A proline at the start of a helix is the landmark of this site on a YlxR family protein from Bacillota. Around it lie small hydrophobic side chains, bordered by acidic and basic ones. The binder is a helical minibinder of 63 residues.

Target: MKKPVVRTCIACRQEKEKKQMLRIVRDKDGNIKLDFTGKASGRGAYICDDPACIEKCVRHKLIGRALNAPVSDEVYEYIAKEYAKSKN

Starting binder: GYNMSKKLRRRLNRILKKYGVSEALFEIAVQAVVKREGREPTYEFLKEVIDEFERRLKEEANQ

The predicted pose of the binder on its target:
Amino acid sequence: MKKPVVRTCIACRQEKEKKQMLRIVRDKDGNIKLDFTGKASGRGAYICDDPACIEKCVRHKLIGRALNAPVSDEVYEYIAKEYAKSKN
Amino acid sequence: GYNMSKKLRRRLNRILKKYGVSEALFEIAVQAVVKREGREPTYEFLKEVIDEFERRLKEEANQ
């Protein structure tokens, strides 16, 4: 019997099925971006596809700790813009 | 999208500059409140979102 694949949201800290989440990925070049496909190569962290979670993530700068990498304010700004664009 | 009055736009721009955050973050905050409350983006609604947005930024600045 197979269990559903679950991940913990870095913002709300709840476990949810991976398919219900957005992935934040650090690629091999060190670039951090939202992975709307789930197929991007690289180390990833997961966040609910929910604007409350995205807002908390950006406001509290949660990605750096989650990916064990320094993340500049410009990257958080880029991720906020990408998310806002994806919901138009 | 939503329309914002000149008065609210000027206030929002001052808040964004004061706390060093972008309009994209505010847009996400609006989306969060819309999802939670299901309200139309009227003047009163946007003013309330801006009030809460500023309050949260002020709280974080004091921590």
């Amino acid at each position: 019997m197979k269990k559903p694949v679950v991940r913990t949201c870095i913002a709300c800290r709840q476990e949810k099925e991976k398919k219900q989440m957005l992935r934040i990925v650090r690629d091999k070049d060190g670039n951090i971006k939202l992975d709307f496909t789930g197929k991007a190569s690289g180390r990833g962290a997961y966040i609910c596809d929910d604007p409350a979670c995205i807002e908390k993530c950006v406001r509290h700068k949660l990605i750096g700790r989650a990916l064990n990498a320094p993340v500049s304010d410009e990257v958080y700004e880029y991720i906020a813009k990408e998310y806002a664009k994806s919901k138009n | 999208g939503y329309n914002m009055s000149k008065k609210l736009r000027r206030r929002l721009n001052r808040i964004l500059k004061k706390y060093g955050v972008s309009e994209a973050l505010f847009e996400i905050a609006v989306q969060a409140v819309v999802k939670r409350e299901g309200r139309e983006p009227t003047y009163e609604f946007l003013k309330e979102v801006i009030d809460e947005f500023e309050r949260r930024l002020k709280e974080e600045a004091n921590q």

Every structure and outcome here is a model's prediction of the interface, and none comes from the bench.

At the outset, the binder's second helix lays A24, L25, I28, Q31, A32 and K35 across the site, with Q31 and A32 beside that proline, the target's P51. The binder's S22 sits in the preceding loop, while its R56 and E60, on the third helix, face the target's R59. Each mutant is made from the current lead and compared with it.

## Mutant 1: position 31

Q: What does Q31I do to the starting binder?

A: It is expected to leave affinity about the same. Isoleucine keeps glutamine's contacts with the target's P51 and K87 and adds A84. Elsewhere, the binder's K35 loses its salt bridge to the target's D50, and S22 and A32 lose contact with the target's E77 and A52, respectively. Gains and losses may cancel, and the starting design stays in front.

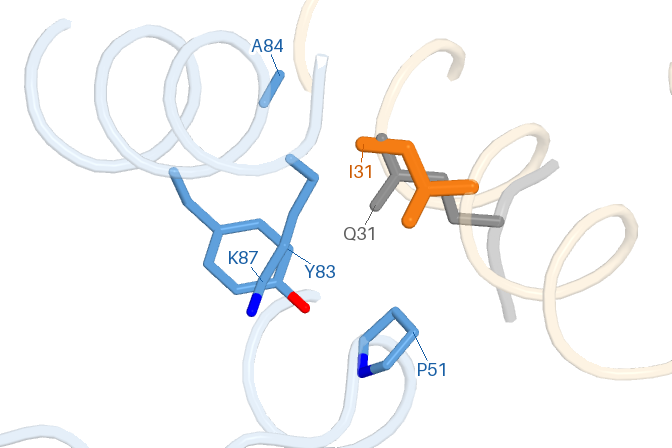
Q31I near the target's P51, A84 and K87, with the old side chain gray, the new one orange and target residues blue. Here and below, any dashes link polar atoms that lie close in one sampled model; a bond that most other predictions lack is treated as absent in the text.

## Mutant 2: positions 35 and 60

Q: How does the binder fare with K35R and E60Y together?

A: The pair is expected to hurt. Binder K35 forms a salt bridge with the target's D50, and binder E60 with its R59. Arginine keeps its charge and tyrosine is neutral, but the mutant has no reliable placement, so neither mutation can be singled out.

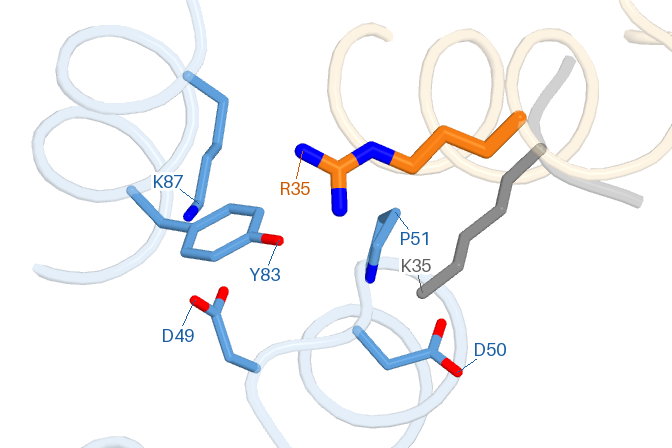
K35R beside the target's D50 and P51.

## Mutant 3: positions 22 and 56

Q: What follows from combining S22D with R56N?

A: Together they are predicted to boost binding. Serine touches only the target's E77, whereas aspartate also forms a salt bridge with K81, despite the like charge of E77 nearby. Asparagine rests against the target's R59 without arginine's repulsion. The binder's E60 loses its bridge to R59 in this model. Either mutation could drive the gain, and both enter the current lead.

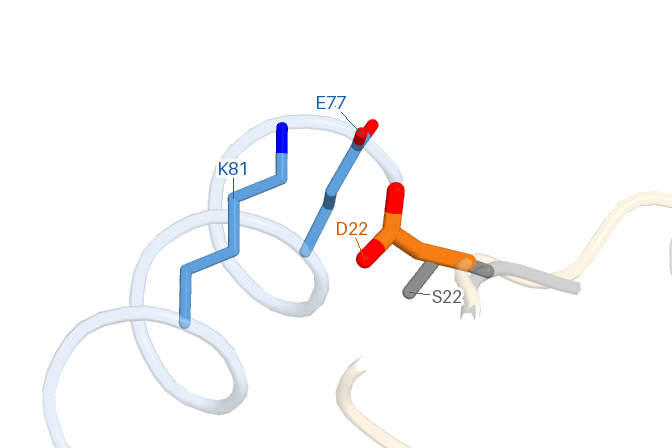
S22D with the target's E77 and K81.

## Mutant 4: position 56

Q: How does N56I compare?

A: It is far inferior by the score. Asparagine lies against the target's R59, and with isoleucine the model finds no convincing arrangement. A branched hydrocarbon may be a poor fit in these charged surroundings.

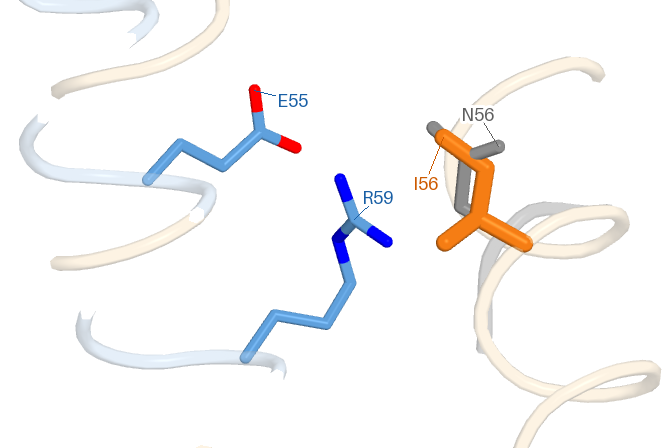
N56I laid onto the earlier design's pose, near the target's E55 and R59.

## Mutant 5: positions 29 and 31

Q: What happens with two aromatic mutations, A29Y and Q31W?

A: Expect them to hurt badly. In the current lead, A29 only grazes the target's E55, and Q31 rests on its P51. The mutant's position on the target is uncertain. Crowding is plausible, though it could come from either ring.

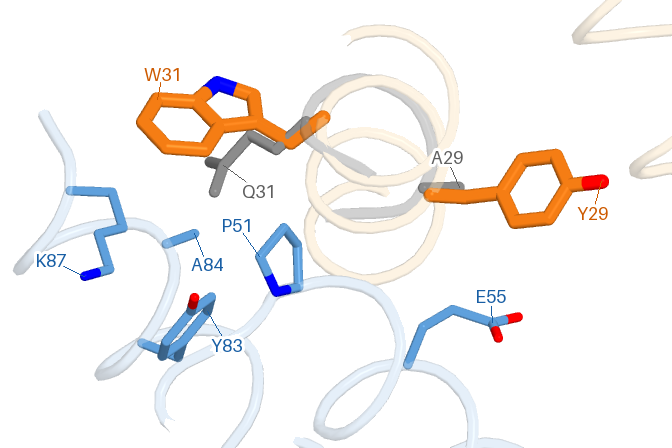
Q31W and A29Y among the target's P51, E55, Y83 and K87.

## Mutant 6: position 31

Q: What is the effect of Q31E, which adds charge with little change in shape?

A: It is predicted to diminish binding sharply. Glutamine touches the target's P51, while glutamate yields no trustworthy complex. The target's K87 might seem a natural partner, but a carboxylate may be costly to bury against proline's nonpolar ring.

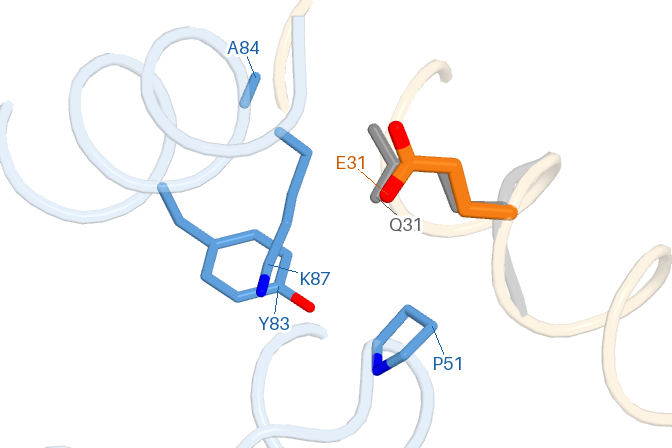
Q31E near the target's P51, Y83 and K87.

## Mutant 7: position 53

Q: Where does F53N, on the third helix, leave the binder?

A: A large loss of affinity is expected. Phenylalanine merely brushes the target's E55, yet the asparagine mutant cannot be placed with confidence. So faint a contact does not explain this; the ring may instead help hold the binder's own helices together.

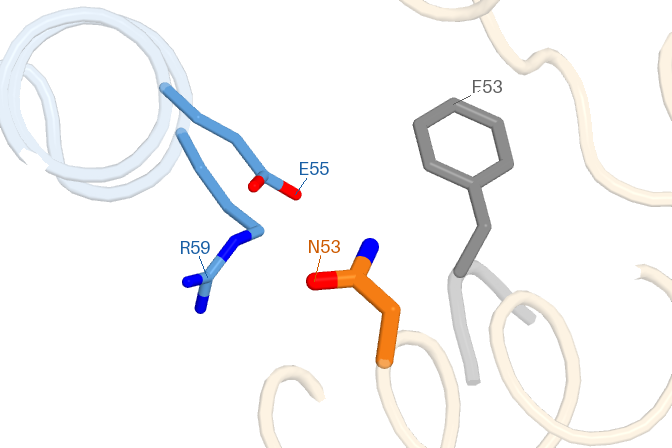
F53N laid onto the earlier design's pose, with the target's E55 and R59.

## Mutant 8: position 31

Q: What does Q31L bring?

A: Leucine is expected to enhance affinity. In the current lead glutamine touches the target's P51, and leucine reaches both P51 and K87. It probably suits the proline ring and the hydrocarbon stem of the lysine. Isoleucine made no clear difference on the starting design, so shape may matter alongside hydrophobicity. Q31L is carried forward.

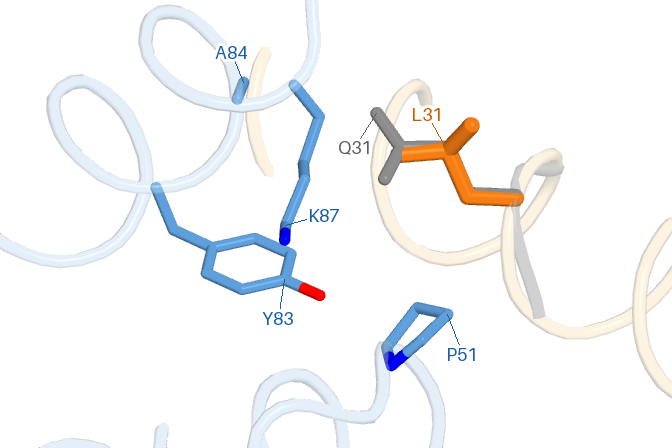
Q31L with the target's P51, Y83, A84 and K87.

## Mutant 9: positions 24 and 31

Q: What comes of pairing A24G with L31F?

A: This mutant is much inferior by the score. Binder A24 sits on the target's A80 and K81, and L31 on P51 and K87; after the mutations, no dependable pose emerges. Glycine removes a methyl group and can loosen a helix, while phenylalanine adds bulk. Either could be responsible.

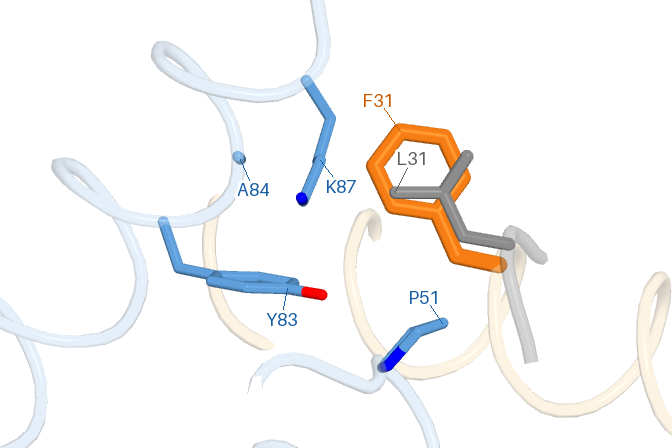
L31F near the target's P51, Y83 and K87.

## Mutant 10: position 56

Q: What if N56R restores the original arginine?

A: The reversal is expected to reduce affinity. Like asparagine, arginine touches the target's R59. It also gains a salt bridge with E55, and binder L25 picks up contact with R59. However, placing a positive charge beside R59 apparently costs more than these return. This supports a contribution from R56N in mutant 3.

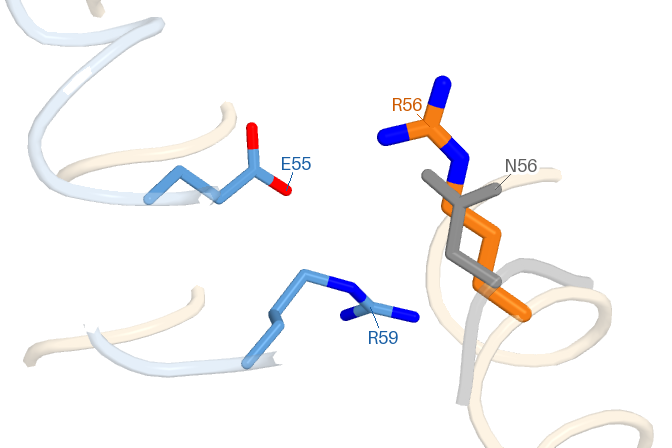
N56R beside the target's E55 and R59.

## Mutant 11: position 22

Q: How does the charge reversal D22R play out?

A: Predicted binding diminishes greatly. Arginine forms a salt bridge with the target's E77 but gives up aspartate's bridge to K81. Binder A24 also loses K81 and N56 loses R59, although L25 gains R59 and K35 gains P51. The pairing with K81 seems the more valuable one, perhaps because it helps seat the neighbouring helix.

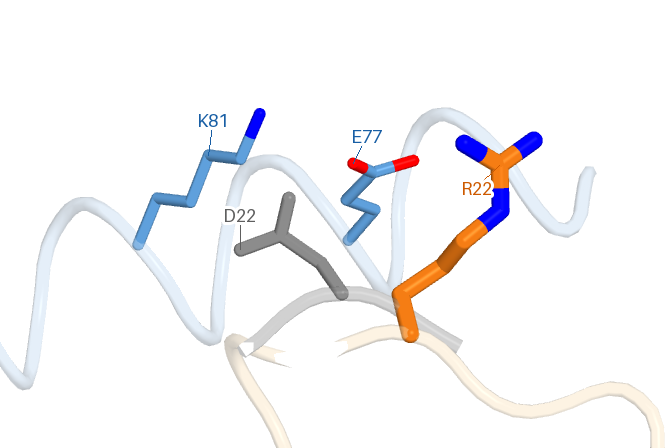
D22R with the target's E77 and K81.

## Mutant 12: position 32

Q: What does the added hydroxyl of A32S do?

A: It is expected to hurt. Alanine fits against the target's P51 and A52, whereas serine keeps only P51. A new contact between binder L25 and target R59 does not compensate. This small nonpolar patch probably favors a plain methyl group.

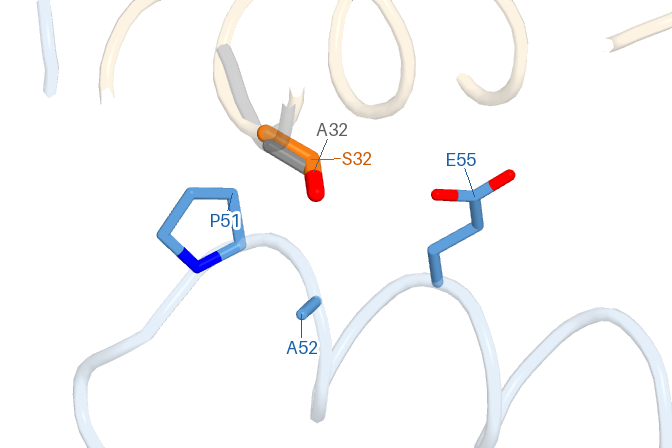
A32S next to the target's P51 and A52.

## Mutant 13: position 22

Q: And D22A, which leaves this loop position uncharged?

A: Alanine is inferior by the score. It still touches the target's E77 and removes the like-charge pairing there, and binder K35 gains contact with P51. But the salt bridge to the target's K81 is gone. Read alongside D22R, this suggests that the bridge outweighs the repulsion from E77.

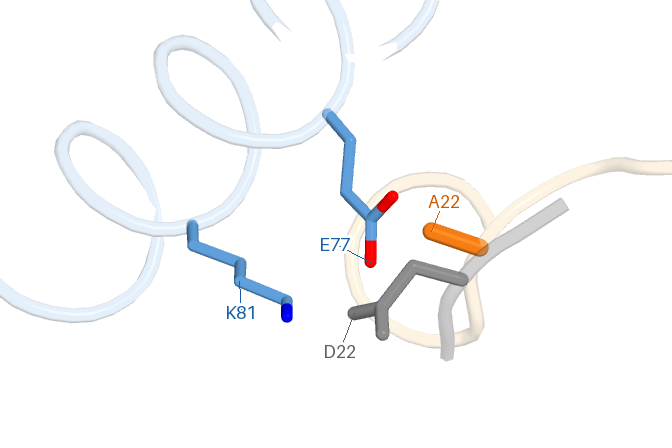
D22A with the target's E77 and K81.

## Mutant 14: positions 25 and 60

Q: How do two conservative mutations, L25M and E60D, perform together?

A: They are expected to reduce affinity substantially. Methionine keeps leucine's contact with the target's V58 but trades E55 for R59. Aspartate retains the salt bridge to R59, yet loses glutamate's packing there and its hydrogen bond to the target's H60. Similar chemistry need not mean a similar fit, though the blame cannot be divided.

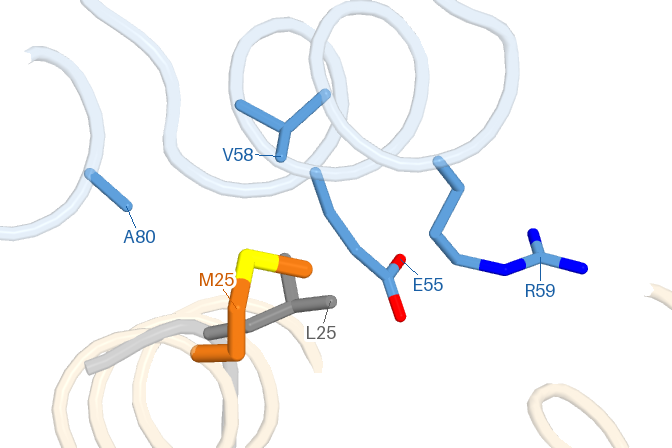
L25M among the target's E55, V58 and R59.

## Mutant 15: positions 31 and 56

Q: What is the verdict on L31W with N56Y?

A: The combination is predicted to diminish binding severely. Leucine's contacts with the target's P51 and K87, and asparagine's with R59, give way to an unresolved interface. Every mutant with a ring at binder position 31 has fared poorly, but each carries a second mutation, so excess bulk there remains a suspicion.

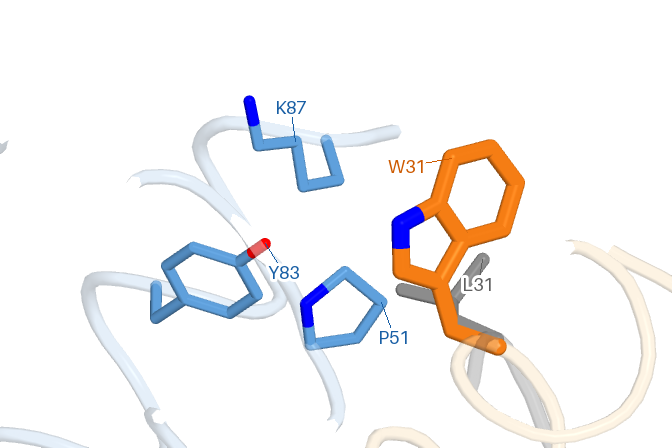
L31W laid onto the earlier design's pose, near the target's P51, Y83 and K87.

## Mutant 16: position 24

Q: What changes with A24V?

A: Expected affinity is reduced. Valine touches the same target residues as alanine, A80 and K81, so the contacts offer no explanation. Its branched side chain may be cramped here, and it generally suits helices less well.

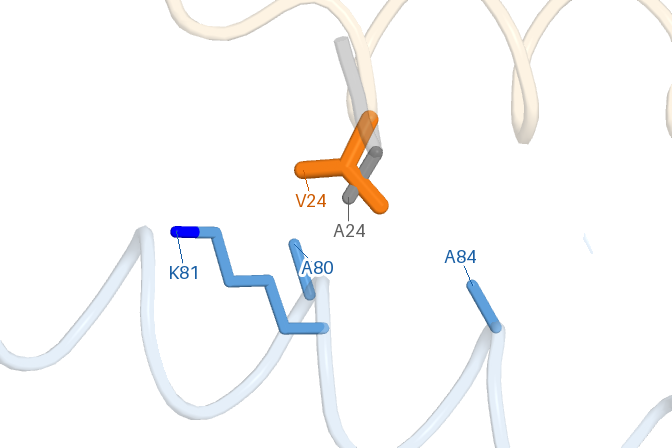
A24V against the target's A80 and K81.

## Mutant 17: position 35

Q: How does K35L turn out?

A: It is expected to hurt a great deal. Lysine lies against the target's D50 and forms a salt bridge with it. Leucine cannot make that bridge, and the model no longer settles on a pose. The charge pair may anchor this end of the binder's helix.

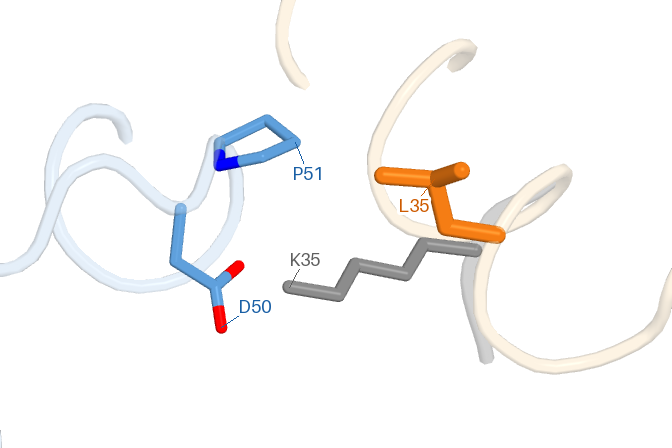
K35L near the target's D50 and P51.

## Mutant 18: position 60

Q: What results when E60A trims the third helix's glutamate?

A: The mutant is superior by the score. In the current lead, glutamate has a salt bridge to the target's R59 and a hydrogen bond to H60; alanine simply rests against R59. The contacts alone do not explain the gain. Exposed polar pairs may contribute little, and alanine favors a helix. E60A is kept.

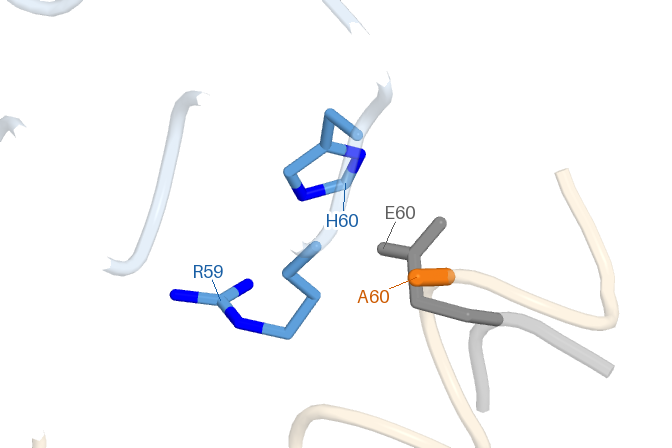
E60A with the target's R59 and H60.

## What the target asks of a binder

The best design overall is mutant 18, carrying S22D, Q31L, R56N and E60A. It is far superior to the start by the score, and its interface is predicted with confidence.

Final binder: GYNMSKKLRRRLNRILKKYGVDEALFEIAVLAVVKREGREPTYEFLKEVIDEFERNLKEAANQ

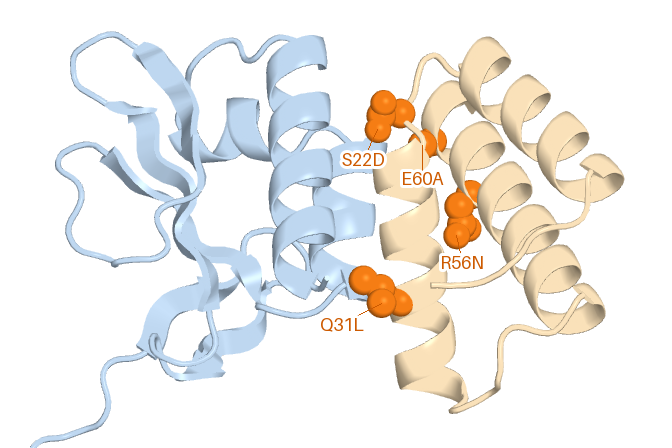
The final complex, with the target pale blue, the binder pale orange and side chains that differ from the start as orange spheres.

The predictions favor a closely fitted nonpolar stripe on the binder's second helix. At its centre, I28, never mutated here, touches the target's P51, I54, E55, A80 and Y83, while L25 lies against E55 and V58. Leucine is preferred at binder position 31, over P51 and K87, and alanine at 24 and 32, where even modest enlargement is predicted to hurt.

At the ends of this stripe, the predictions favor matched charges: binder D22 for the target's K81, and binder K35 for its D50. Facing the target's R59, they favor modest, uncharged side chains, N56 and A60, with binder L57 also in contact.

They argue against removing either end charge, placing an acid at 31, putting arginine or isoleucine at 56, or replacing F53 with asparagine. Added aromatics look unpromising too, although they were only tried alongside other mutations.